# An antibody Fv against a bacterial heavy-metal-associated domain

Target, a bacterial heavy-metal-associated domain-containing protein: METTQLKITGMSCDVCVQHVTKALQNVPGVQQVQVNLQAGTATVQHEGAQPQAMTEAVDEEGYEAQVT

Starting antibody Fv: VH: EVQLVESGGGLVQPGGSLRLSCAASGFTLSAKRMNWVRQAPGKGLEWVGEIKNKYKGGTTHYAESVKGRFTISRDDSKNSLYLQMNSLKTEDTAVYYCARIARYRGKTEDPEGGGIPWGQGTTVTVSS VL: DIVMTQTPLSLSVTPGQPASISCKSSQSLLELTGKNDLNWVLQKPGQSPQRLIYEASNRLSGVPDRFSGSGSGTDFTLKISRVEAEDVGVYYCMQELELITFGQGTKLEIK

The two are predicted to dock like this:
């Protein structure tokens, strides 16, 4: 079980958190996703998920993500 | 650099079928949502449909005007996108583009600088 | 499908004068975020389209401040405070709330 931290730009409300959460949950290998709106971060627990797959999933929803 | 090259257009009679292709380079096509957009002669842009990226299961959606007649697919091994067009009508006459249309909700950075990557287009003419 | 209706479909403007383009949607583009999922796109002659405005009023980087977007719900406006020769092309409103649809386009010309 691995943990990846992401910095998320563009989240301003709880609906934005839902968009990001669902996007990350659909990435192959992702097990748990915790999104912190105030900090602008997501914590992703996964087994072998690719970092680019995570950032692309968030980008697809119209937000920006970088691995930290 | 991102490049998209459409092909497979031509002249076809009403009721006929045609398959368009779009070869992508400079990015992994399956990682992005992709779209088909068309422009009839002397008319504006019309969205045709989309295929979601592989992380969303590659699901497809279509404009009402083509639903049930057109099918979007992709081949990851060839980094290519396809549009299968059946039961063609004269109203389907257009230049067809594949396009990578990004969504903006809160991001401000875009490596494309606001540009919408699309190809040169391929012409489909549906005529008796 | 959400229908997008633009007016006018053609606009001829003297350089330095203002221009205004209206876009109306068949249903509200206001999402639960409090933002409108409405974009303005310009296709200059011989070029691929470029996004000018997102979320009804936010300019993308590099877009001159003479362009401004406004409106909410179903009624939106793009204004150019002083039209320049480089602004010629076809302007589309484009919604992304439910799939994607374009307005008919407004051709801007210099007279």
């Amino acid at each position: 079980m691995e943990t990846t931290q992401l910095k998320i730009t563009g989240m301003s409300c709880d609906v934005c958190v839902q968009h990001v959460t669902k996007a990350l949950q659909n990435v192959p290998g992702v097990q748990q996703v915790q999104v912190n709106l105030q900090a602008g971060t997501a914590t992703v627990q996964h087994e072998g998920a690719q970092p680019q797959a995570m950032t692309e999933a968030v980008d697809e929803e119209g937000y920006e993500a970088q691995v930290t | 650099e991102v490049q998209l090259v459409e092909s497979g257009g031509g002249l076809v009679q009403p009721g006929g079928s045609l398959r368009l292709s779009c070869a992508a380079s400079g990015f992994t096509l399956s990682a992005k949502r992709m779209n088909w957009v068309r422009q009839a002669p002397g008319k504006g842009l019309e969205w045709v449909g989309e295929i979601k990226n592989k992380y969303k299961g590659g699901t497809t959606h279509y404009a009402e005007s083509v639903k049930g007649r057109f099918t979007i697919s992709r081949d990851d091994s060839k980094n290519s996108l396809y549009l299968q067009m059946n039961s063609l009508k004269t109203e389907d006459t257009a230049v067809y583009y594949c396009a990578r249309i990004a969504r903006y909700r809160g991001k401000t950075e875009d490596p494309e600088g606001g540009g919408i990557p699309w190809g040169q287009g391929t012409t489909v003419t549906v005529s008796s | 499908d959400i229908v997008m209706t633009q007016t006018p479909l053609s606009l001829s403007v003297t350089p330095g004068q203002p221009a205004s383009i209206s876009c109306k949607s068949s249903q509200s583009l206001l999402e639960l975020t409090g933002k409108n999922d409405l974009n303005w796109v310009l296709q200059k002659p011989g070029q691929s389209p470029q996004r000018l405005i997102y979320e009804a009023s936010n300019r993308l980087s590099g877009v001159p401040d003479r362009f401004s977007g406004s409106g909410s719900g179903t009624d939106f406006t793009l204004k150019i405070s002083r039209v320049e020769a480089e602004d010629v092309g076809v302007y589309y409103c484009m919604q992304e709330l439910e799939l994607i649809t374009f307005g008919q386009g407004t051709k801007l010309e210099i007279k």

The site centers on an acidic stretch of target helix bearing E56, D59, E60 and E61, which leads through loop residues G62 and Y63 to E64 in a strand. The heavy-chain loops cover this region, while light-chain CDR-L1 meets a neighboring target helix that carries V15, Q18, H19 and K22. Numbering is sequential along each chain.

Every structure and effect described here is computed, and none is measured. Each variant is compared with the parent, meaning the best design up to that point.

## CDR-H3 and the acidic helix

The first variant carries heavy-chain R105K. The arginine lies against target H19, G62 and Y63, forms a salt bridge with E61, and hydrogen-bonds to the backbone at E61 and G62. The substitution is predicted to be strongly deleterious, so the parent stands. The variant cannot be placed reliably on the target. Lysine keeps the charge, which suggests that the flat guanidinium group and its hydrogen bonding also matter.

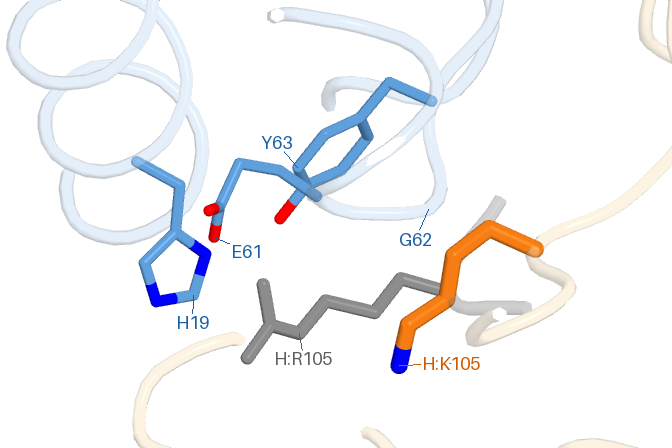
Heavy-chain R105K laid onto the parent's pose, with the old side chain in gray, the new one in orange, and target H19, E61, G62 and Y63 in blue. The close-ups each come from a single predicted structure, whose polar contacts are dashed; a bond that most other predictions lack is treated as absent in the text.

Heavy-chain P111S replaces a CDR-H3 proline that has no persistent contact with the target. The calculation strongly favors this variant, and it becomes the parent. Serine makes no lasting contact either. Heavy-chain K32 shifts a salt bridge from target E56 to E60, and heavy-chain N53 loses its hydrogen bond to E60. These shifts do not explain so large a gain; releasing the proline's backbone constraint may let the loop settle better.

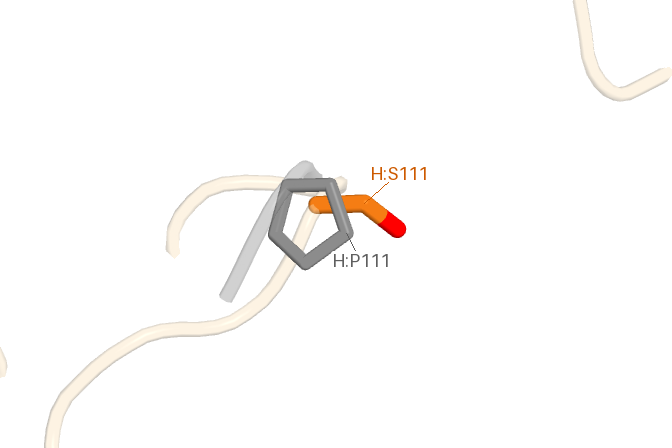
Heavy-chain P111S, with no target residue near enough to be drawn.

Heavy-chain R103L changes an arginine that rests against target E61 and G62. By the model, the variant is far less likely to bind, and it is set aside. No dependable binding geometry emerges, plausibly because leucine offers no positive charge to the acidic end of the helix.

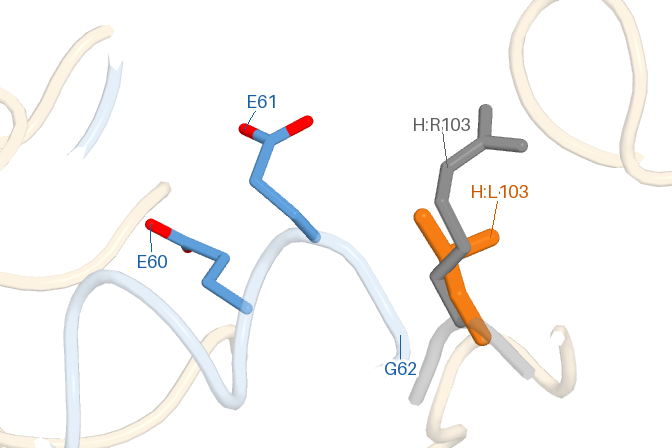
Heavy-chain R103L beside target E60, E61 and G62.

In CDR-H1, heavy-chain R33K alters a residue whose backbone hydrogen-bonds to target E60. The change is computed to be unfavorable, and arginine stays. Lysine only grazes E60, although heavy-chain K32 returns to target E56 and heavy-chain N53 regains its hydrogen bond. Since the lost bond belongs to the backbone, the side chain may act by positioning the loop.

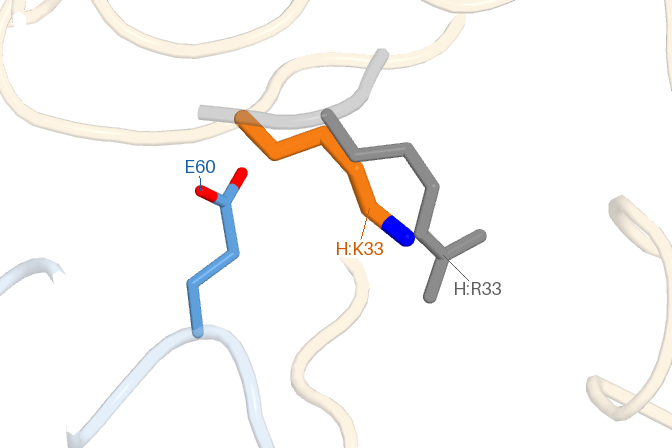
Heavy-chain R33K beside target E60.

Heavy-chain R105H replaces the arginine that spans target H19, E61, G62 and Y63, and that in this parent also hydrogen-bonds to H19. It is predicted to be very harmful and is not kept. The model finds no trustworthy arrangement of the complex. Histidine is shorter and mostly uncharged, so, like lysine, it probably cannot reproduce the arginine's network.

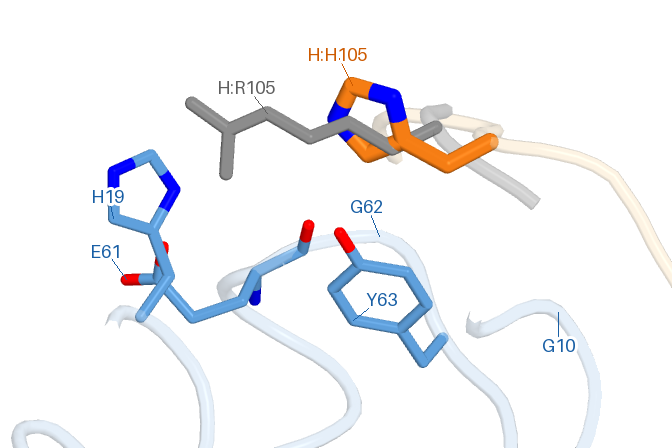
Heavy-chain R105H among target G10, H19, E61, G62 and Y63.

## CDR-L1 and the flank of CDR-H3

Light-chain T33D changes a threonine that touches target C13 and V15. The calculation disfavors it, leaving the parent unchanged. Aspartate retains V15 but not C13, and light-chain L32 loses its own contact with V15. A carboxylate is costly to strip of water, which likely makes it a poor partner for this nonpolar patch.

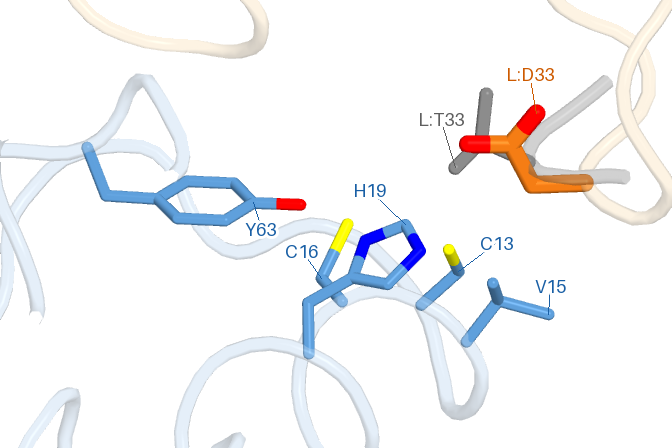
Light-chain T33D with target C13, V15, C16, H19 and Y63.

Heavy-chain E112P replaces a CDR-H3 glutamate that makes no consistent target contact. This substitution is predicted to be beneficial and joins P111S in the parent. Proline also stays off the target, but heavy-chain R33 exchanges its backbone hydrogen bond to target E60 for a salt bridge, and heavy-chain K32 moves back from E60 to E56. The benefit is presumably indirect, arising from a stiffer loop or from less negative charge facing an acidic target.

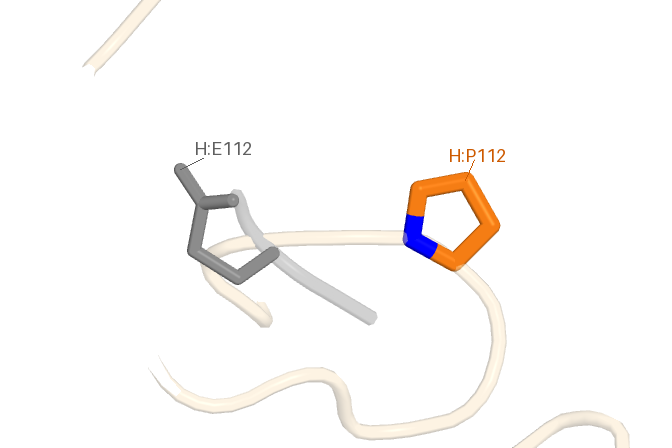
Heavy-chain E112P, with the earlier binder laid onto the new pose and no target residue near enough to be drawn.

## Heavy-chain loops along the acidic helix

Heavy-chain R33K is now made in a parent whose arginine forms a salt bridge with target E60. The variant is less likely to bind, by the model, and is dropped. Lysine again makes only glancing contact, and a new bridge from heavy-chain K56 to E60 does not make up the difference. Arginine's longer reach may suit this position in both parents.

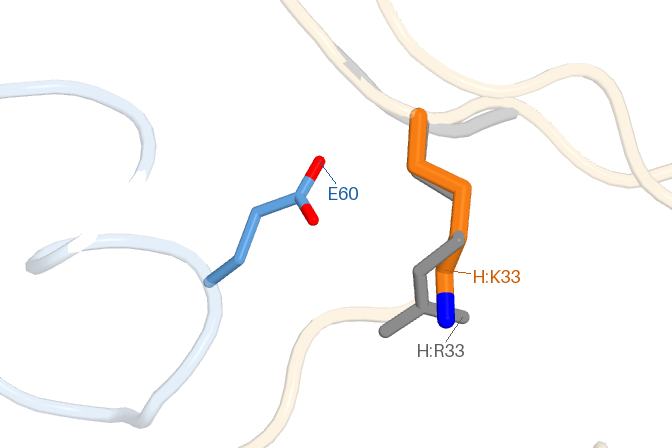
Heavy-chain R33K and target E60.

Heavy-chain R103Y replaces an arginine that now lies against target E61 and forms a salt bridge with it. The result is computed to be highly unfavorable, so R103 remains. The variant's position on the target is uncertain. Neither leucine nor tyrosine can pair with a carboxylate as arginine does, which points to a need for charge more than bulk.

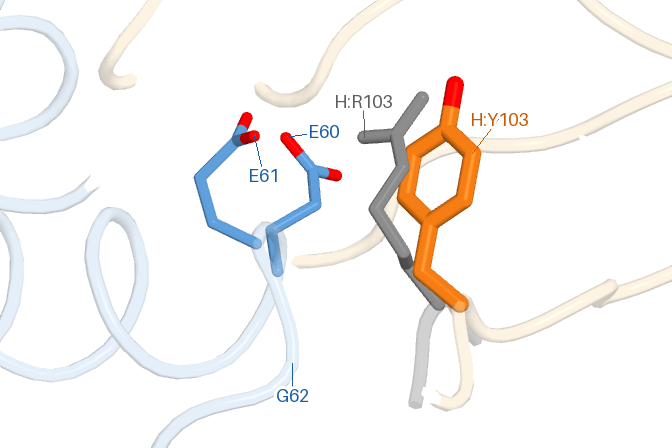
Heavy-chain R103Y near target E60, E61 and G62.

In CDR-H2, heavy-chain Y55R changes a tyrosine that lies across target Q50, Q52, A53 and E56 and hydrogen-bonds to Q52. It is strongly disfavored by the calculation and goes no further. No well-defined complex results. Although the target is acidic, this end of the helix appears to suit a rigid ring better than a flexible cation.

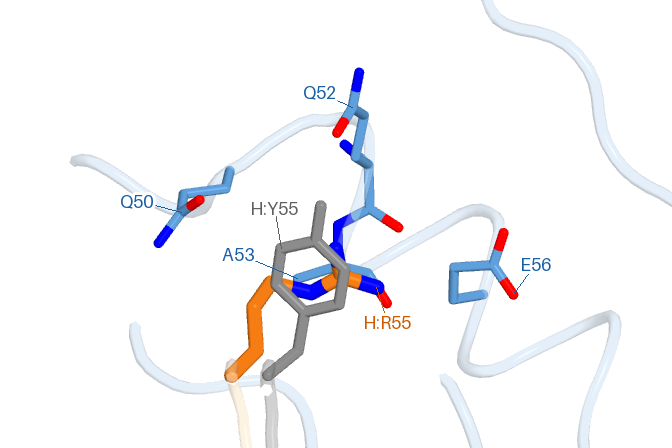
Heavy-chain Y55R laid onto the parent's pose, with target Q50, Q52, A53 and E56.

The adjacent substitution, heavy-chain K56R, affects a lysine that only brushes target E60. It is predicted to be severely deleterious, and lysine is retained. The model cannot settle on a binding mode. The parent's slight contact does not explain an effect of this size, though the broader guanidinium may fit poorly here.

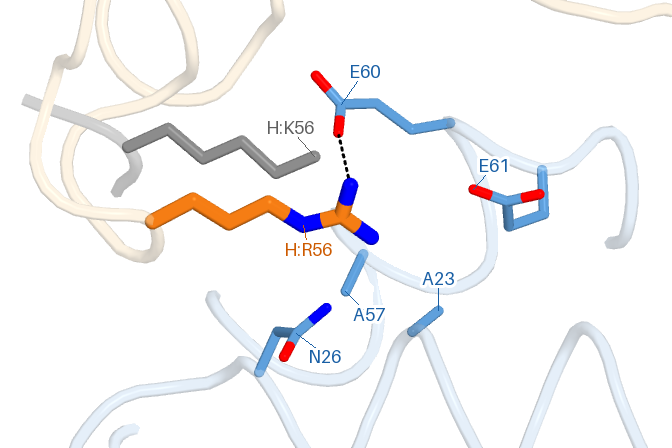
Heavy-chain K56R with target A23, N26, A57, E60 and E61.

## CDR-L1 and the neighboring helix

Light-chain T33F replaces a threonine that, in the current parent, contacts target V15 and Q18. The substitution is predicted to be helpful and is carried forward. Phenylalanine lies against target Q18, H19 and K22, and light-chain L32 gains contact with K22. The large uncharged ring probably covers more of this helix than threonine can, without the desolvation cost of aspartate.

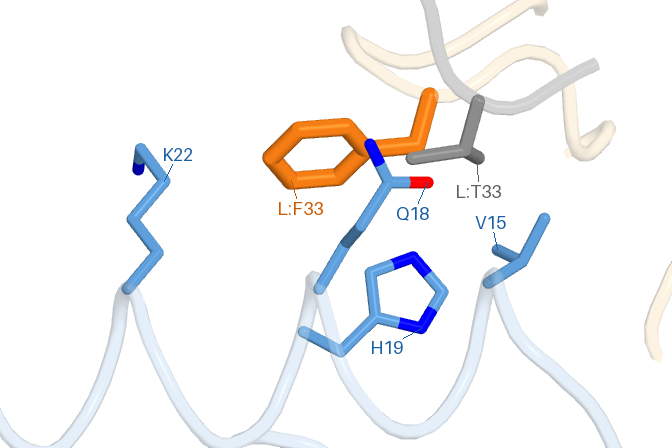
Light-chain T33F with target V15, Q18, H19 and K22.

## Both ends of the acidic helix

Heavy-chain K107P alters a CDR-H3 lysine that forms a salt bridge with target D59 and hydrogen-bonds to its backbone. The lysine also pairs backbone to backbone with target G62 and runs along G62, Y63 and E64. By the model, this variant is much less likely to bind, and the parent is kept. Proline loses those contacts and instead makes a backbone hydrogen bond with target G10, while heavy-chain T108 comes against Y63 and E64. Lacking both a charge and an amide hydrogen, proline likely shifts the loop out of register.

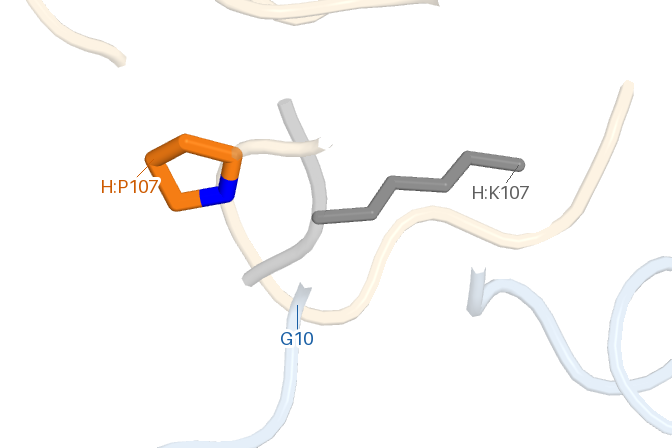
Heavy-chain K107P near target G10, with the parent laid onto the variant's pose.

Heavy-chain K107T changes the same lysine, with its contacts to target D59, G62, Y63 and E64. The calculation disfavors it heavily, so it is not adopted. Threonine touches only E64. Heavy-chain R103 loses contact with target G62, heavy-chain R105 loses its backbone bond there, and heavy-chain R33 loses its bridge to E60. Because threonine has an amide hydrogen, the lysine's length and charge seem important in their own right.

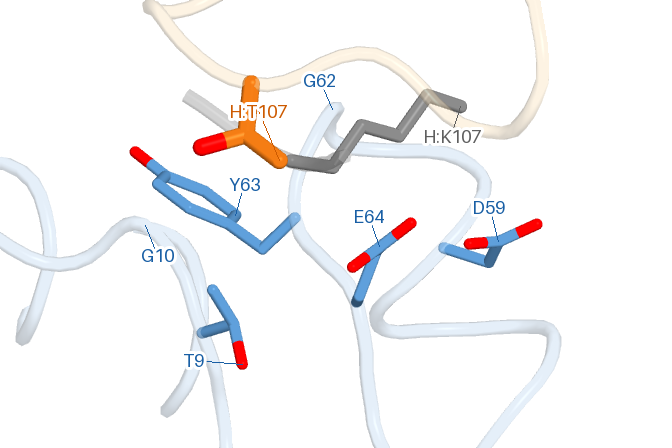
Heavy-chain K107T with target T9, G10, D59, G62, Y63 and E64.

Heavy-chain Y55L replaces the tyrosine that covers target Q50, Q52, A53 and E56. It is computed to be unfavorable, and tyrosine stays. Leucine keeps A53 and E56 but loses Q50 and Q52, including the hydrogen bond, and heavy-chain K32 lets go of target E56. A nonpolar side chain apparently does part of the tyrosine's job, which would account for a smaller penalty than with arginine.

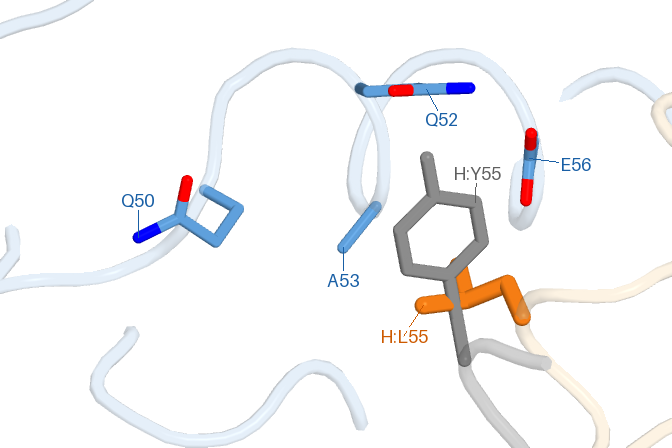
Heavy-chain Y55L with target Q50, Q52, A53 and E56.

## The whole interface

The best design combines heavy-chain P111S and E112P with light-chain T33F. Its interface is modelled with confidence, and the calculation strongly favors it over the starting Fv.

Final sequence: VH: EVQLVESGGGLVQPGGSLRLSCAASGFTLSAKRMNWVRQAPGKGLEWVGEIKNKYKGGTTHYAESVKGRFTISRDDSKNSLYLQMNSLKTEDTAVYYCARIARYRGKTEDSPGGGIPWGQGTTVTVSS VL: DIVMTQTPLSLSVTPGQPASISCKSSQSLLELFGKNDLNWVLQKPGQSPQRLIYEASNRLSGVPDRFSGSGSGTDFTLKISRVEAEDVGVYYCMQELELITFGQGTKLEIK

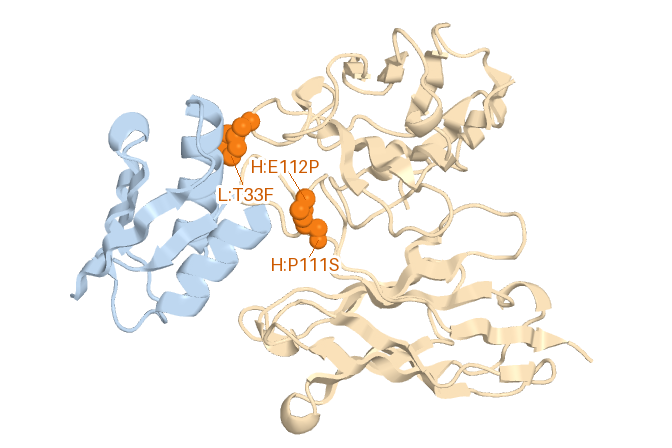
The final complex, with the target in pale blue, the binder in pale orange, and side chains that differ from the start as orange spheres.

The predictions favor particular basic side chains along the acidic helix: heavy-chain R33 at target E60, heavy-chain R103 and R105 at E61, and heavy-chain K107 at D59. Heavy-chain K32 also bridges to target E56 and D59, though no variant tests it. The backbone of heavy-chain residues 105 to 107 hydrogen-bonds with target G62. Aromatic rings are favored on either side, with heavy-chain Y55 over target Q50, Q52, A53 and E56, and light-chain F33 over Q18, H19 and K22. Away from the contact surface, serine is preferred to proline at heavy-chain 111, and proline to glutamate at 112.

The predictions argue against uncharged replacements at heavy-chain 103, 105 and 107, against arginine or leucine at heavy-chain 55, and against aspartate at light-chain 33. Even exchanges between lysine and arginine are disfavored at heavy-chain 33, 56 and 105, so this target appears to select for the shape of a positive side chain as well as its charge.